# Reading a nanobody interface on a four-helix bundle

The target is a four-helix bundle protein from Gemmatimonadota, possibly a single domain of it: MPPTLTPDTLSDRLIDFGAAVCEAIRELPKGLVTNHLARQVIRSATSPAANYAEARSAESRRDFVHKMQVCLKELRETSLWLRFAARLGGPKAEVGALEAECQELIAVFVRSINTAKASGSQRRGATS

The starting binder is a nanobody (VHH): EVQLVESGGGLVQAGGSLRLSCVASGIPFYSFELAWYRQPPGNERDWVATIRFKRTDYADSVKGRFTVSRDNAKNTLYLQMNSLEPEDTATYYCWDHSTDIWGQGTLVTVSS

Predicted structure:
Amino acid sequence: MPPTLTPDTLSDRLIDFGAAVCEAIRELPKGLVTNHLARQVIRSATSPAANYAEARSAESRRDFVHKMQVCLKELRETSLWLRFAARLGGPKAEVGALEAECQELIAVFVRSINTAKASGSQRRGATS
Amino acid sequence: EVQLVESGGGLVQAGGSLRLSCVASGIPFYSFELAWYRQPPGNERDWVATIRFKRTDYADSVKGRFTVSRDNAKNTLYLQMNSLEPEDTATYYCWDHSTDIWGQGTLVTVSS
Repeated sequence: MPPTLTPDTLSDRLIDFGAAVCEAIRELPKGLVTNHLARQVIRSATSPAANYAEARSAESRRDFVHKMQVCLKELRETSLWLRFAARLGGPKAEVGALEAECQELIAVFVRSINTAKASGSQRRGATS
Repeated sequence: EVQLVESGGGLVQAGGSLRLSCVASGIPFYSFELAWYRQPPGNERDWVATIRFKRTDYADSVKGRFTVSRDNAKNTLYLQMNSLEPEDTATYYCWDHSTDIWGQGTLVTVSS
């Protein structure tokens, strides 16, 4: 079986993603607009790994959900910058594959957040 | 659009080596995550190795004997198989995670 998605493998996946985005962004044509894009996406693409590390050490479910939501926000911002990169002369195939990975990571965080919220809202029935 | 074609399979004696190739068409091609799977005769498809960005992972049964790599300039994924055993006999497939596309497979037969 391929490696199952665990907290450790998700951390590695986020690190690999951030590093790959940073590498792809170095291929953008140089210029004022693309330099602005590069600064934004370097921050947003590397931040999910850092925030997920904090979420793994969360002190409560609410703290966990908050930190996971920060990861999700940064992934969504990264998706936006990758779409900009594709239109501004970035390597289209590489950017496209990273956009797809970004969407998969977004889905992972959406599901994890929803699961954490649902667990906290379950109640035993008053009847029976 | 993207097509994957494996090659390099064949008959080899136990202890021998083979190098499989998987060439992607649909250039330019880039994949964040690529993998090798194998299907032994009469069995299900088993995971062999994955390359994601610059990281590699291997099934326990092949660690130390198999090496996955890629050459992005040639849009090619490789599997170097050393110290082959009869249990390695299978059809080997490459798989692109992003597109969920499989190659057609290349048969490897390891004789004792």

Residues are numbered sequentially along each chain, without an antibody numbering scheme. The site spans the target's N-terminal Met1 to Pro3 and two helical stretches, Asp12 to Glu23 and Lys92 to Glu104. Acidic side chains surround a nonpolar patch that includes Phe17, Ala20 and Leu98.

All structures and changes in binding are predictions, and none is measured. Each variant is made from, and compared with, the best design so far, called the template.

## Variant 1

Problem: What happens with isoleucine in place of Pro28 and valine in place of Phe32 in CDR1, plus glutamine in place of Arg52 in CDR2?

Solution: Predicted binding is greatly reduced, and the variant has no reliable placement. In the template, Pro28 only grazes the target, but Phe32 covers its nonpolar patch and Arg52 forms a salt bridge with its Asp16. Lost bulk or lost charge could be responsible.

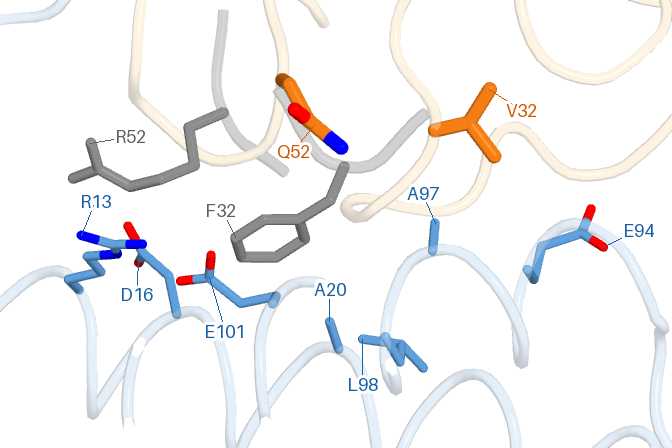
Val32 and Gln52 are shown with the target's Arg13, Asp16, Leu98 and Glu101, with old side chains gray, new ones orange and target residues blue. Here and below, any dashes link polar atoms that lie close in one sampled model; only those that persist from model to model count as bonds in the text.

## Variant 2

Problem: What is the effect of tyrosine in place of Phe29, proline in place of Phe32 and leucine in place of Phe53?

Solution: Predicted binding is improved, and this becomes the template. The nanobody shifts. Tyr29 lies against the target's Lys92 and Gly96, where phenylalanine just brushed Ala93. Pro32 meets the target's Ala97, Ala100 and Glu101, while Leu53 leaves the Asp16 to Glu23 stretch for Leu98.

The smaller side chains may permit a better fit, though no mutation can be credited alone. There are costs: the binder's Arg55 loses its salt bridge to the target's Asp12, and its Glu33 and Arg52 approach like charges on the target's Glu104 and Arg13, respectively.

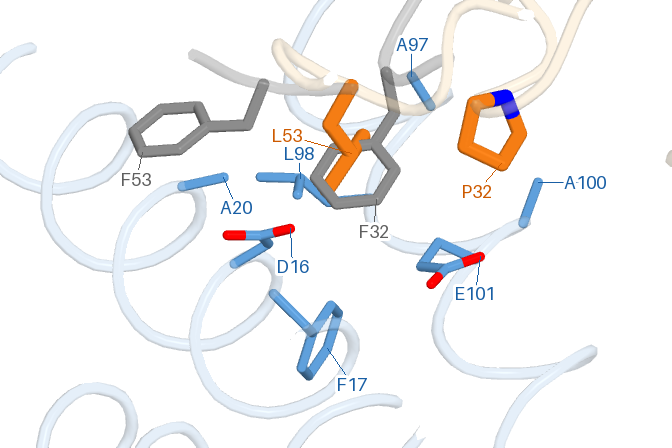
Pro32 and Leu53 appear with the target's Phe17, Ala97, Leu98, Ala100 and Glu101.

## Variant 3

Problem: How does the binder fare with aspartate in place of Arg52?

Solution: Predicted binding is sharply reduced, with no dependable docking. Arg52 sits by the target's positive Arg13, so a negative charge might seem suitable. However, the target's Asp16 and Glu101 are also nearby and may repel aspartate. The template stays.

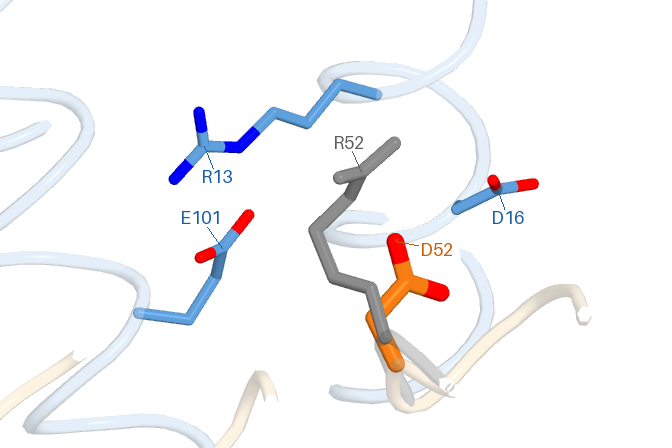
Asp52, overlaid on the template's pose, is shown with the target's Arg13, Asp16 and Glu101.

## Variant 4

Problem: What follows from glutamine in place of Tyr29 and phenylalanine in place of Pro32?

Solution: Predicted binding is much reduced, and the variant's position is uncertain. It removes the ring lying against the target's Lys92 and Gly96 and restores a bulky one where proline meets Ala97, Ala100 and Glu101. Phenylalanine may not fit the shifted arrangement, but its effect is not isolated.

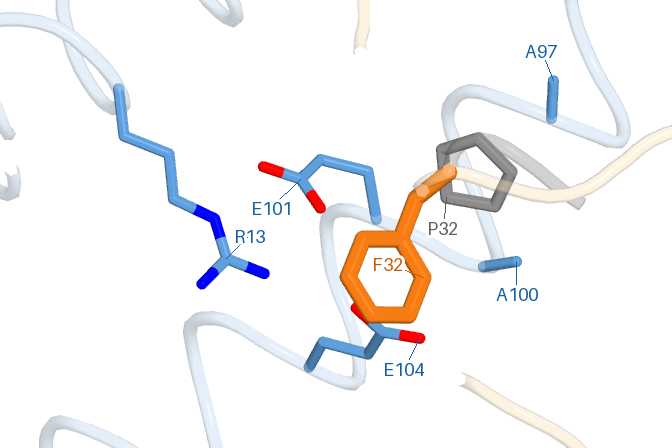
Phe32 is superimposed on the template's pose beside the target's Ala97, Ala100, Glu101 and Glu104.

## Variant 5

Problem: What does tyrosine in place of Leu53 do?

Solution: Predicted binding is greatly reduced, and no convincing complex emerges. The template's Leu53 makes a hydrophobic contact with the target's Leu98. Tyrosine is larger and ends in a polar hydroxyl, either of which may suit that patch poorly. Leucine stays.

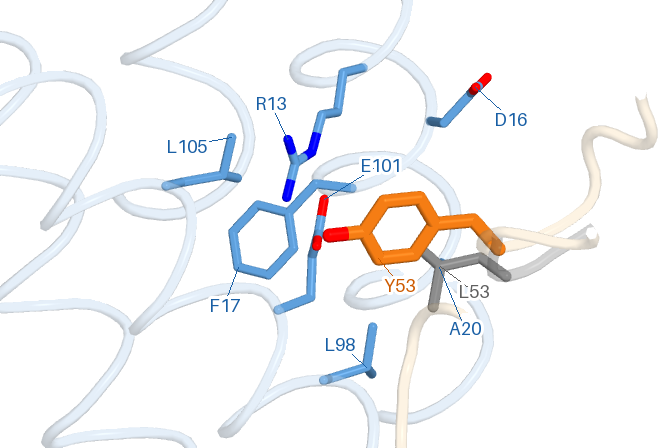
Tyr53, laid onto the template's pose, appears with the target's Phe17, Ala20, Leu98 and Glu101.

## Variant 6

Problem: What results from asparagine in place of both Tyr29 in CDR1 and Asp57 in CDR2?

Solution: Predicted binding is improved, and both mutations enter the template. Asn29 gives up tyrosine's contacts with the target's Lys92 and Gly96, while Asn57 still touches its Pro3.

The gains lie elsewhere. The binder's Arg52 now forms salt bridges with the target's Glu101 and Glu104. Its Pro32 also reaches Glu104, and its Glu33 no longer crowds that negative charge. Better charge pairing plausibly explains the result, although either mutation could be behind it.

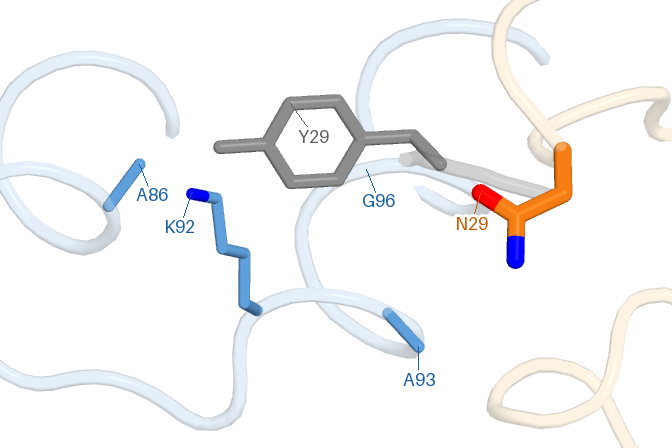
Asn29 is shown with the target's Lys92, Ala93 and Gly96.

## Variant 7

Problem: What is the effect of glutamine in place of Arg52 alone?

Solution: Predicted binding is strongly reduced. Gln52 still touches the target's Arg13 and Glu101 and hydrogen-bonds to the latter, but the salt bridges to Glu101 and Glu104 are gone. Those charge pairs apparently outweigh any repulsion from Arg13, and arginine stays.

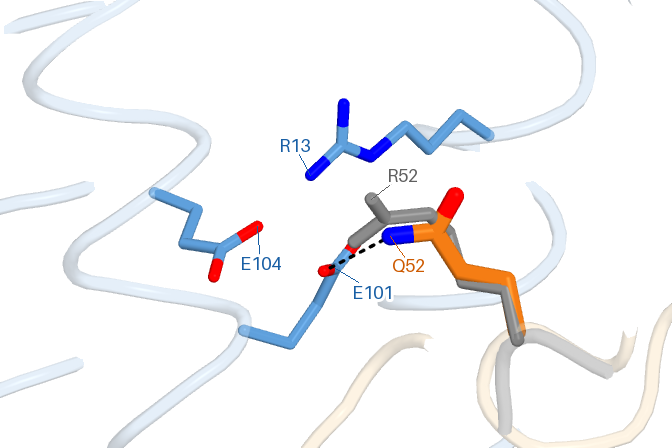
Gln52 appears with the target's Arg13, Glu101 and Glu104.

## Variant 8

Problem: How does CDR2 respond to asparagine in place of Arg52, serine in place of Leu53 and leucine in place of Arg55?

Solution: Predicted binding is heavily reduced, and the variant cannot be placed with confidence. Neutral side chains cannot reproduce Arg52's salt bridges or Arg55's pairing with the target's Asp16. Small, polar serine is also a poor match for the target's Leu98. Any of these may contribute.

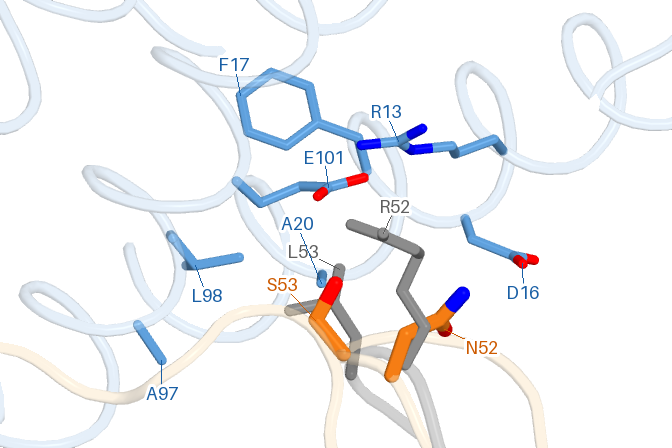
Asn52 and Ser53 are overlaid on the template's pose with the target's Arg13, Asp16, Leu98 and Glu101.

## Variant 9

Problem: What happens with leucine in place of Arg52, methionine in place of Leu53 and, in CDR3, arginine in place of Ser98?

Solution: Predicted binding is greatly reduced, leaving no trustworthy arrangement. Methionine keeps position 53 nonpolar, and Arg98 could in principle pair with the target's Glu104, to which serine hydrogen-bonds. Neither rescues the variant, and losing Arg52 may be explanation enough.

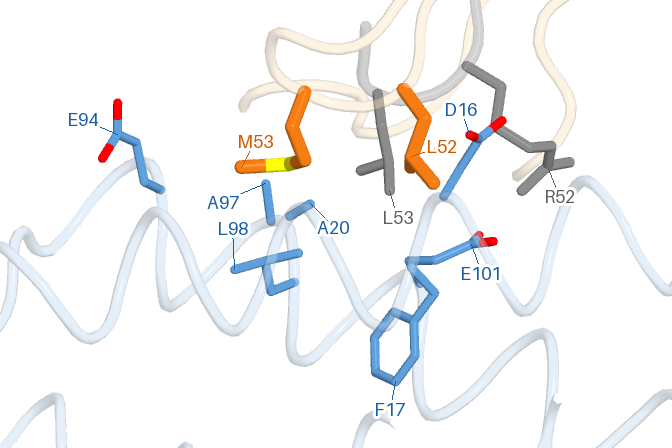
Leu52 and Met53 are drawn with the target's Asp16, Phe17, Leu98 and Glu101.

## Variant 10

Problem: What does phenylalanine in place of Tyr30 do in CDR1?

Solution: Predicted binding is essentially unchanged, so the template stays. Tyr30 rests against the target's Gly96 and Ala97, whereas Phe30 makes no lasting contact. The binder's Thr50 gains a contact with the target's Pro3, and its Arg52 lies less closely against Glu101. Tyrosine's hydroxyl and contacts seem dispensable.

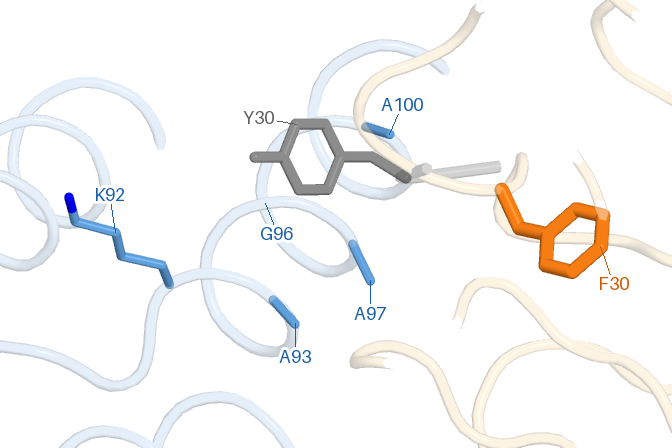
Phe30 is shown with the target's Ala93, Gly96, Ala97 and Ala100.

## Variant 11

Problem: What follows from threonine in place of Lys54 and glutamine in place of Asn57?

Solution: Predicted binding is much reduced. Short, neutral Thr54 loses lysine's salt bridge to the target's Glu23, while Gln57 keeps the contact with its Pro3. The binder's Leu53 gains the target's Ala97, but its framework Asn72 loses a hydrogen bond to Glu94. The missing salt bridge is a likely cause, though it is not tested alone.

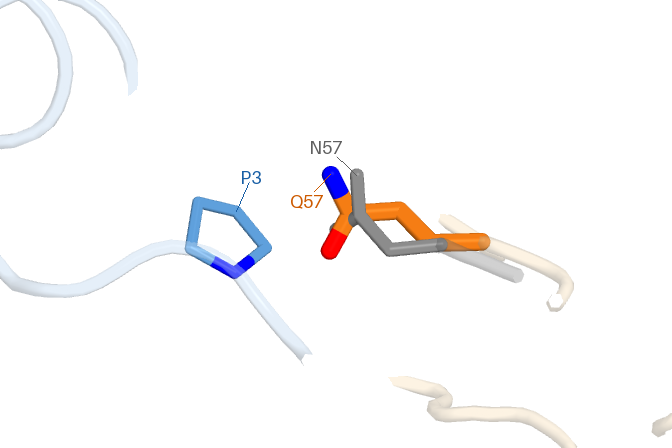
Gln57 appears beside the target's Pro3.

## Variant 12

Problem: How does the binder fare with alanine in place of Tyr30 and serine in place of Arg52?

Solution: Predicted binding is sharply reduced, and docking is unreliable. Alanine removes the ring beside the target's Gly96 and Ala97, while serine lacks the reach and charge to bridge its Glu101 and Glu104. The earlier single mutations point to position 52 as the likelier cause.

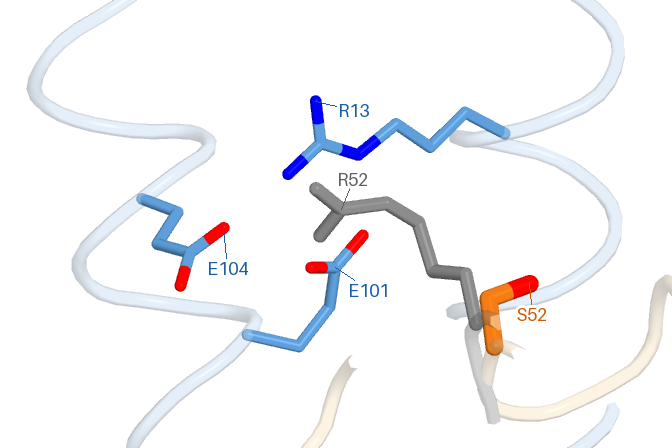
Ser52 is drawn with the target's Arg13, Glu101 and Glu104.

## Variant 13

Problem: What results from lysine in place of Pro32?

Solution: Predicted binding is greatly reduced, with no well-defined complex. Pro32 nestles against the target's Ala100, Glu101 and Glu104, so a positive charge might seem welcome. The result suggests that proline's compact shape, or its restraint on the loop, matters more. Proline stays.

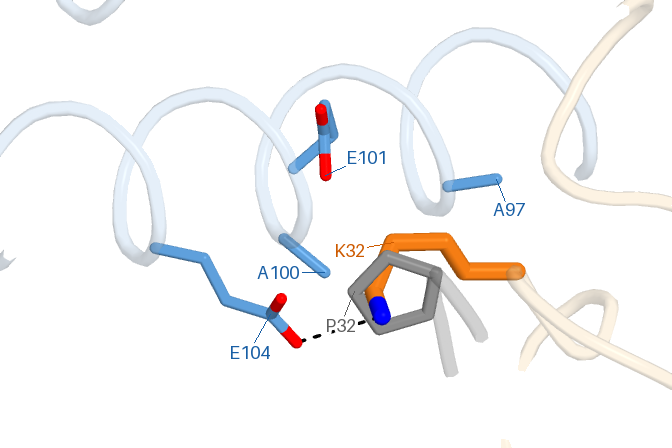
Lys32 is shown with the target's Ala97, Ala100, Glu101 and Glu104.

## Variant 14

Problem: What is the effect of lysine in place of Pro32, tryptophan in place of Arg52 and tyrosine in place of Arg55?

Solution: Predicted binding is again strongly reduced, and the placement is doubtful. Lys32 is already costly alone, and neutral aromatic rings cannot replace the arginines' salt bridges to the target's Asp16, Glu101 and Glu104. The rings' own share of the loss is unknown.

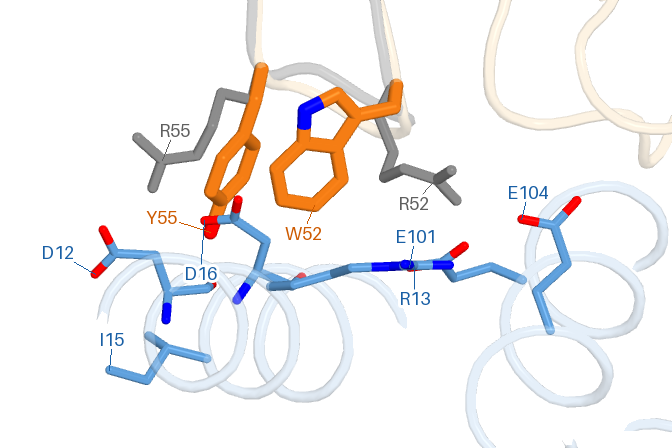
Trp52 and Tyr55 are laid onto the template's pose with the target's Asp12, Arg13, Asp16, Glu101 and Glu104.

## Variant 15

Problem: What does alanine in place of Arg52 do?

Solution: Predicted binding is greatly reduced, and the variant finds no reliable seat. Alanine removes the like charge near the target's Arg13, but also the means of pairing with its Glu101 and Glu104. As with aspartate and glutamine, the result suggests a need for a long, positive side chain.

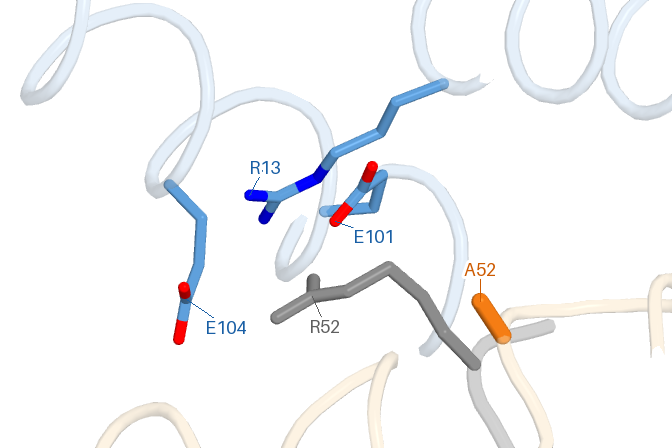
Ala52 appears with the target's Arg13, Glu101 and Glu104.

## Variant 16

Problem: What happens with lysine in place of Arg55 and leucine in place of Asn57?

Solution: Predicted binding is reduced. Lys55 keeps the salt bridge to the target's Asp16 but loses arginine's close fit against Asp12 and Asp16. Leu57 still touches the target's Pro3, and Leu53 gains its Ala97. Meanwhile, the target's Glu104 loses its salt bridge with Arg52 and again lies near the binder's Glu33. This poorer charge pairing may explain the decline, and the template stays.

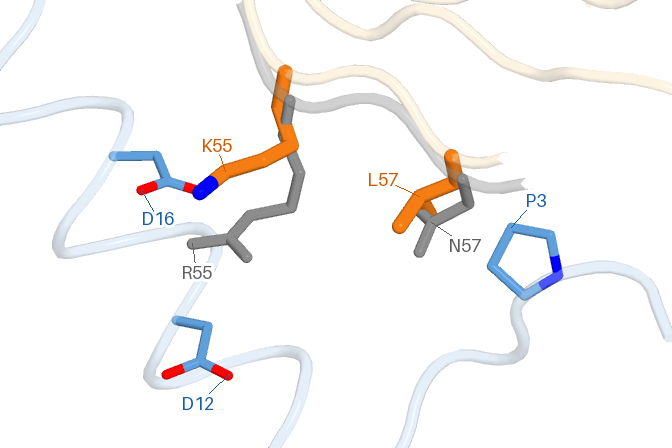
Lys55 and Leu57 are shown with the target's Pro3, Asp12 and Asp16.

## Variant 17

Problem: What follows from threonine in place of Pro32, isoleucine in place of Leu53 and threonine in place of Ser98?

Solution: Predicted binding is reduced, so none of these is kept. Thr32 retains proline's contacts and adds a hydrogen bond to the target's Glu104, and Thr98 preserves serine's bond to the same residue. Ile53 touches the target's Glu101 but no longer its Leu98. That hydrophobic loss, or a more flexible CDR1, may outweigh the added bond.

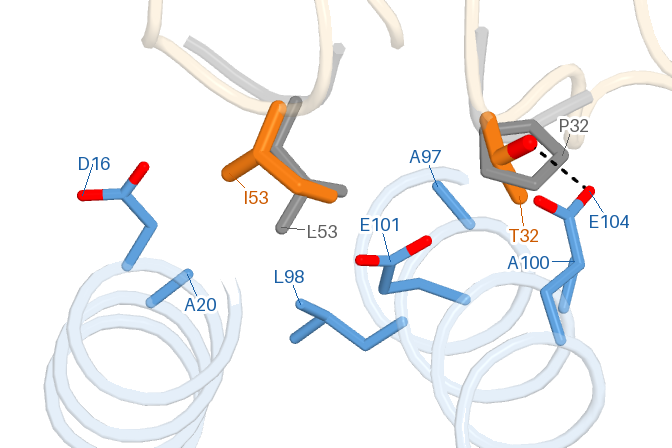
Thr32 and Ile53 are drawn with the target's Leu98, Ala100, Glu101 and Glu104.

## Variant 18

Problem: What results from leucine in place of Tyr30?

Solution: Predicted binding is improved, and this becomes the template. Leu30 only skims the target's Ala97, where tyrosine rested against Gly96 and Ala97. The binder's Thr50 gains a contact with the target's Pro3, but it does so with Phe30 too, without benefit. The contacts do not clearly explain this gain.

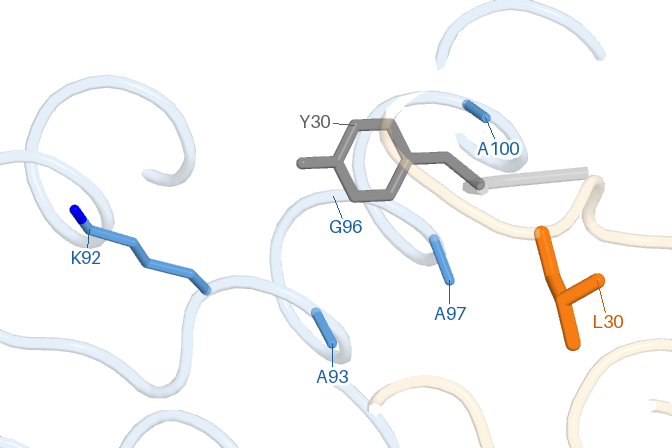
Leu30 appears with the target's Ala93, Gly96, Ala97 and Ala100.

## The resulting design

Variant 18 is the best design overall: EVQLVESGGGLVQAGGSLRLSCVASGIPNLSPELAWYRQPPGNERDWVATIRLKRTNYADSVKGRFTVSRDNAKNTLYLQMNSLEPEDTATYYCWDHSTDIWGQGTLVTVSS

It differs from the start by Asn29, Leu30, Pro32, Leu53 and Asn57. Its predicted binding is greatly improved over the starting nanobody's, and the modelled interface is moderately confident.

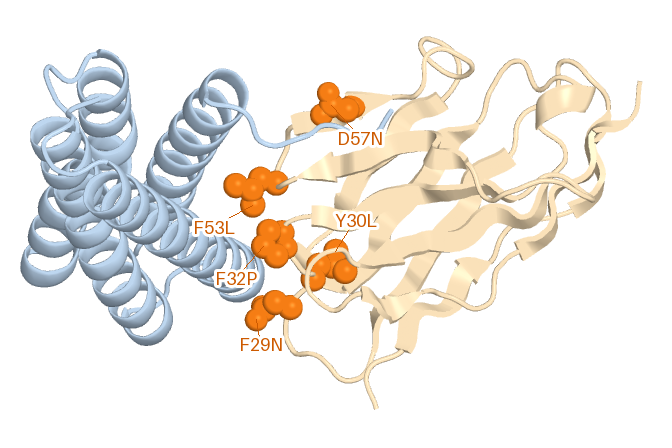
The final complex shows the target in pale blue and the binder in pale orange, with side chains that differ from the start as orange spheres.

## What this target wants

The predictions favor long, positive CDR2 side chains facing the target's acids. The binder's Arg52 pairs with Glu101 and Glu104, Lys54 with Glu23, and Arg55 with Asp16. The evidence is strongest for Arg52, since every replacement greatly reduces predicted binding. Positions 54 and 55 are changed only in combinations.

They also favor compact proline at binder position 32, against the target's Ala100, Glu101 and Glu104, and leucine at 53, against its Leu98. Leucine is preferred to an aromatic ring at position 30, despite making little contact.

In supporting roles, the binder's Trp47, Thr50 and Asn57 meet the target's N-terminus, and its Asn29 touches Gly96. Its Asn72 and Ser98 hydrogen-bond to the target's Glu94 and Glu104, respectively.

The predictions argue against neutral or acidic residues at binder position 52, lysine at 32 and tyrosine at 53. Added positive charge or an extra hydrogen bond is not enough in itself: on this surface, charge appears to help only when the side chain also fits.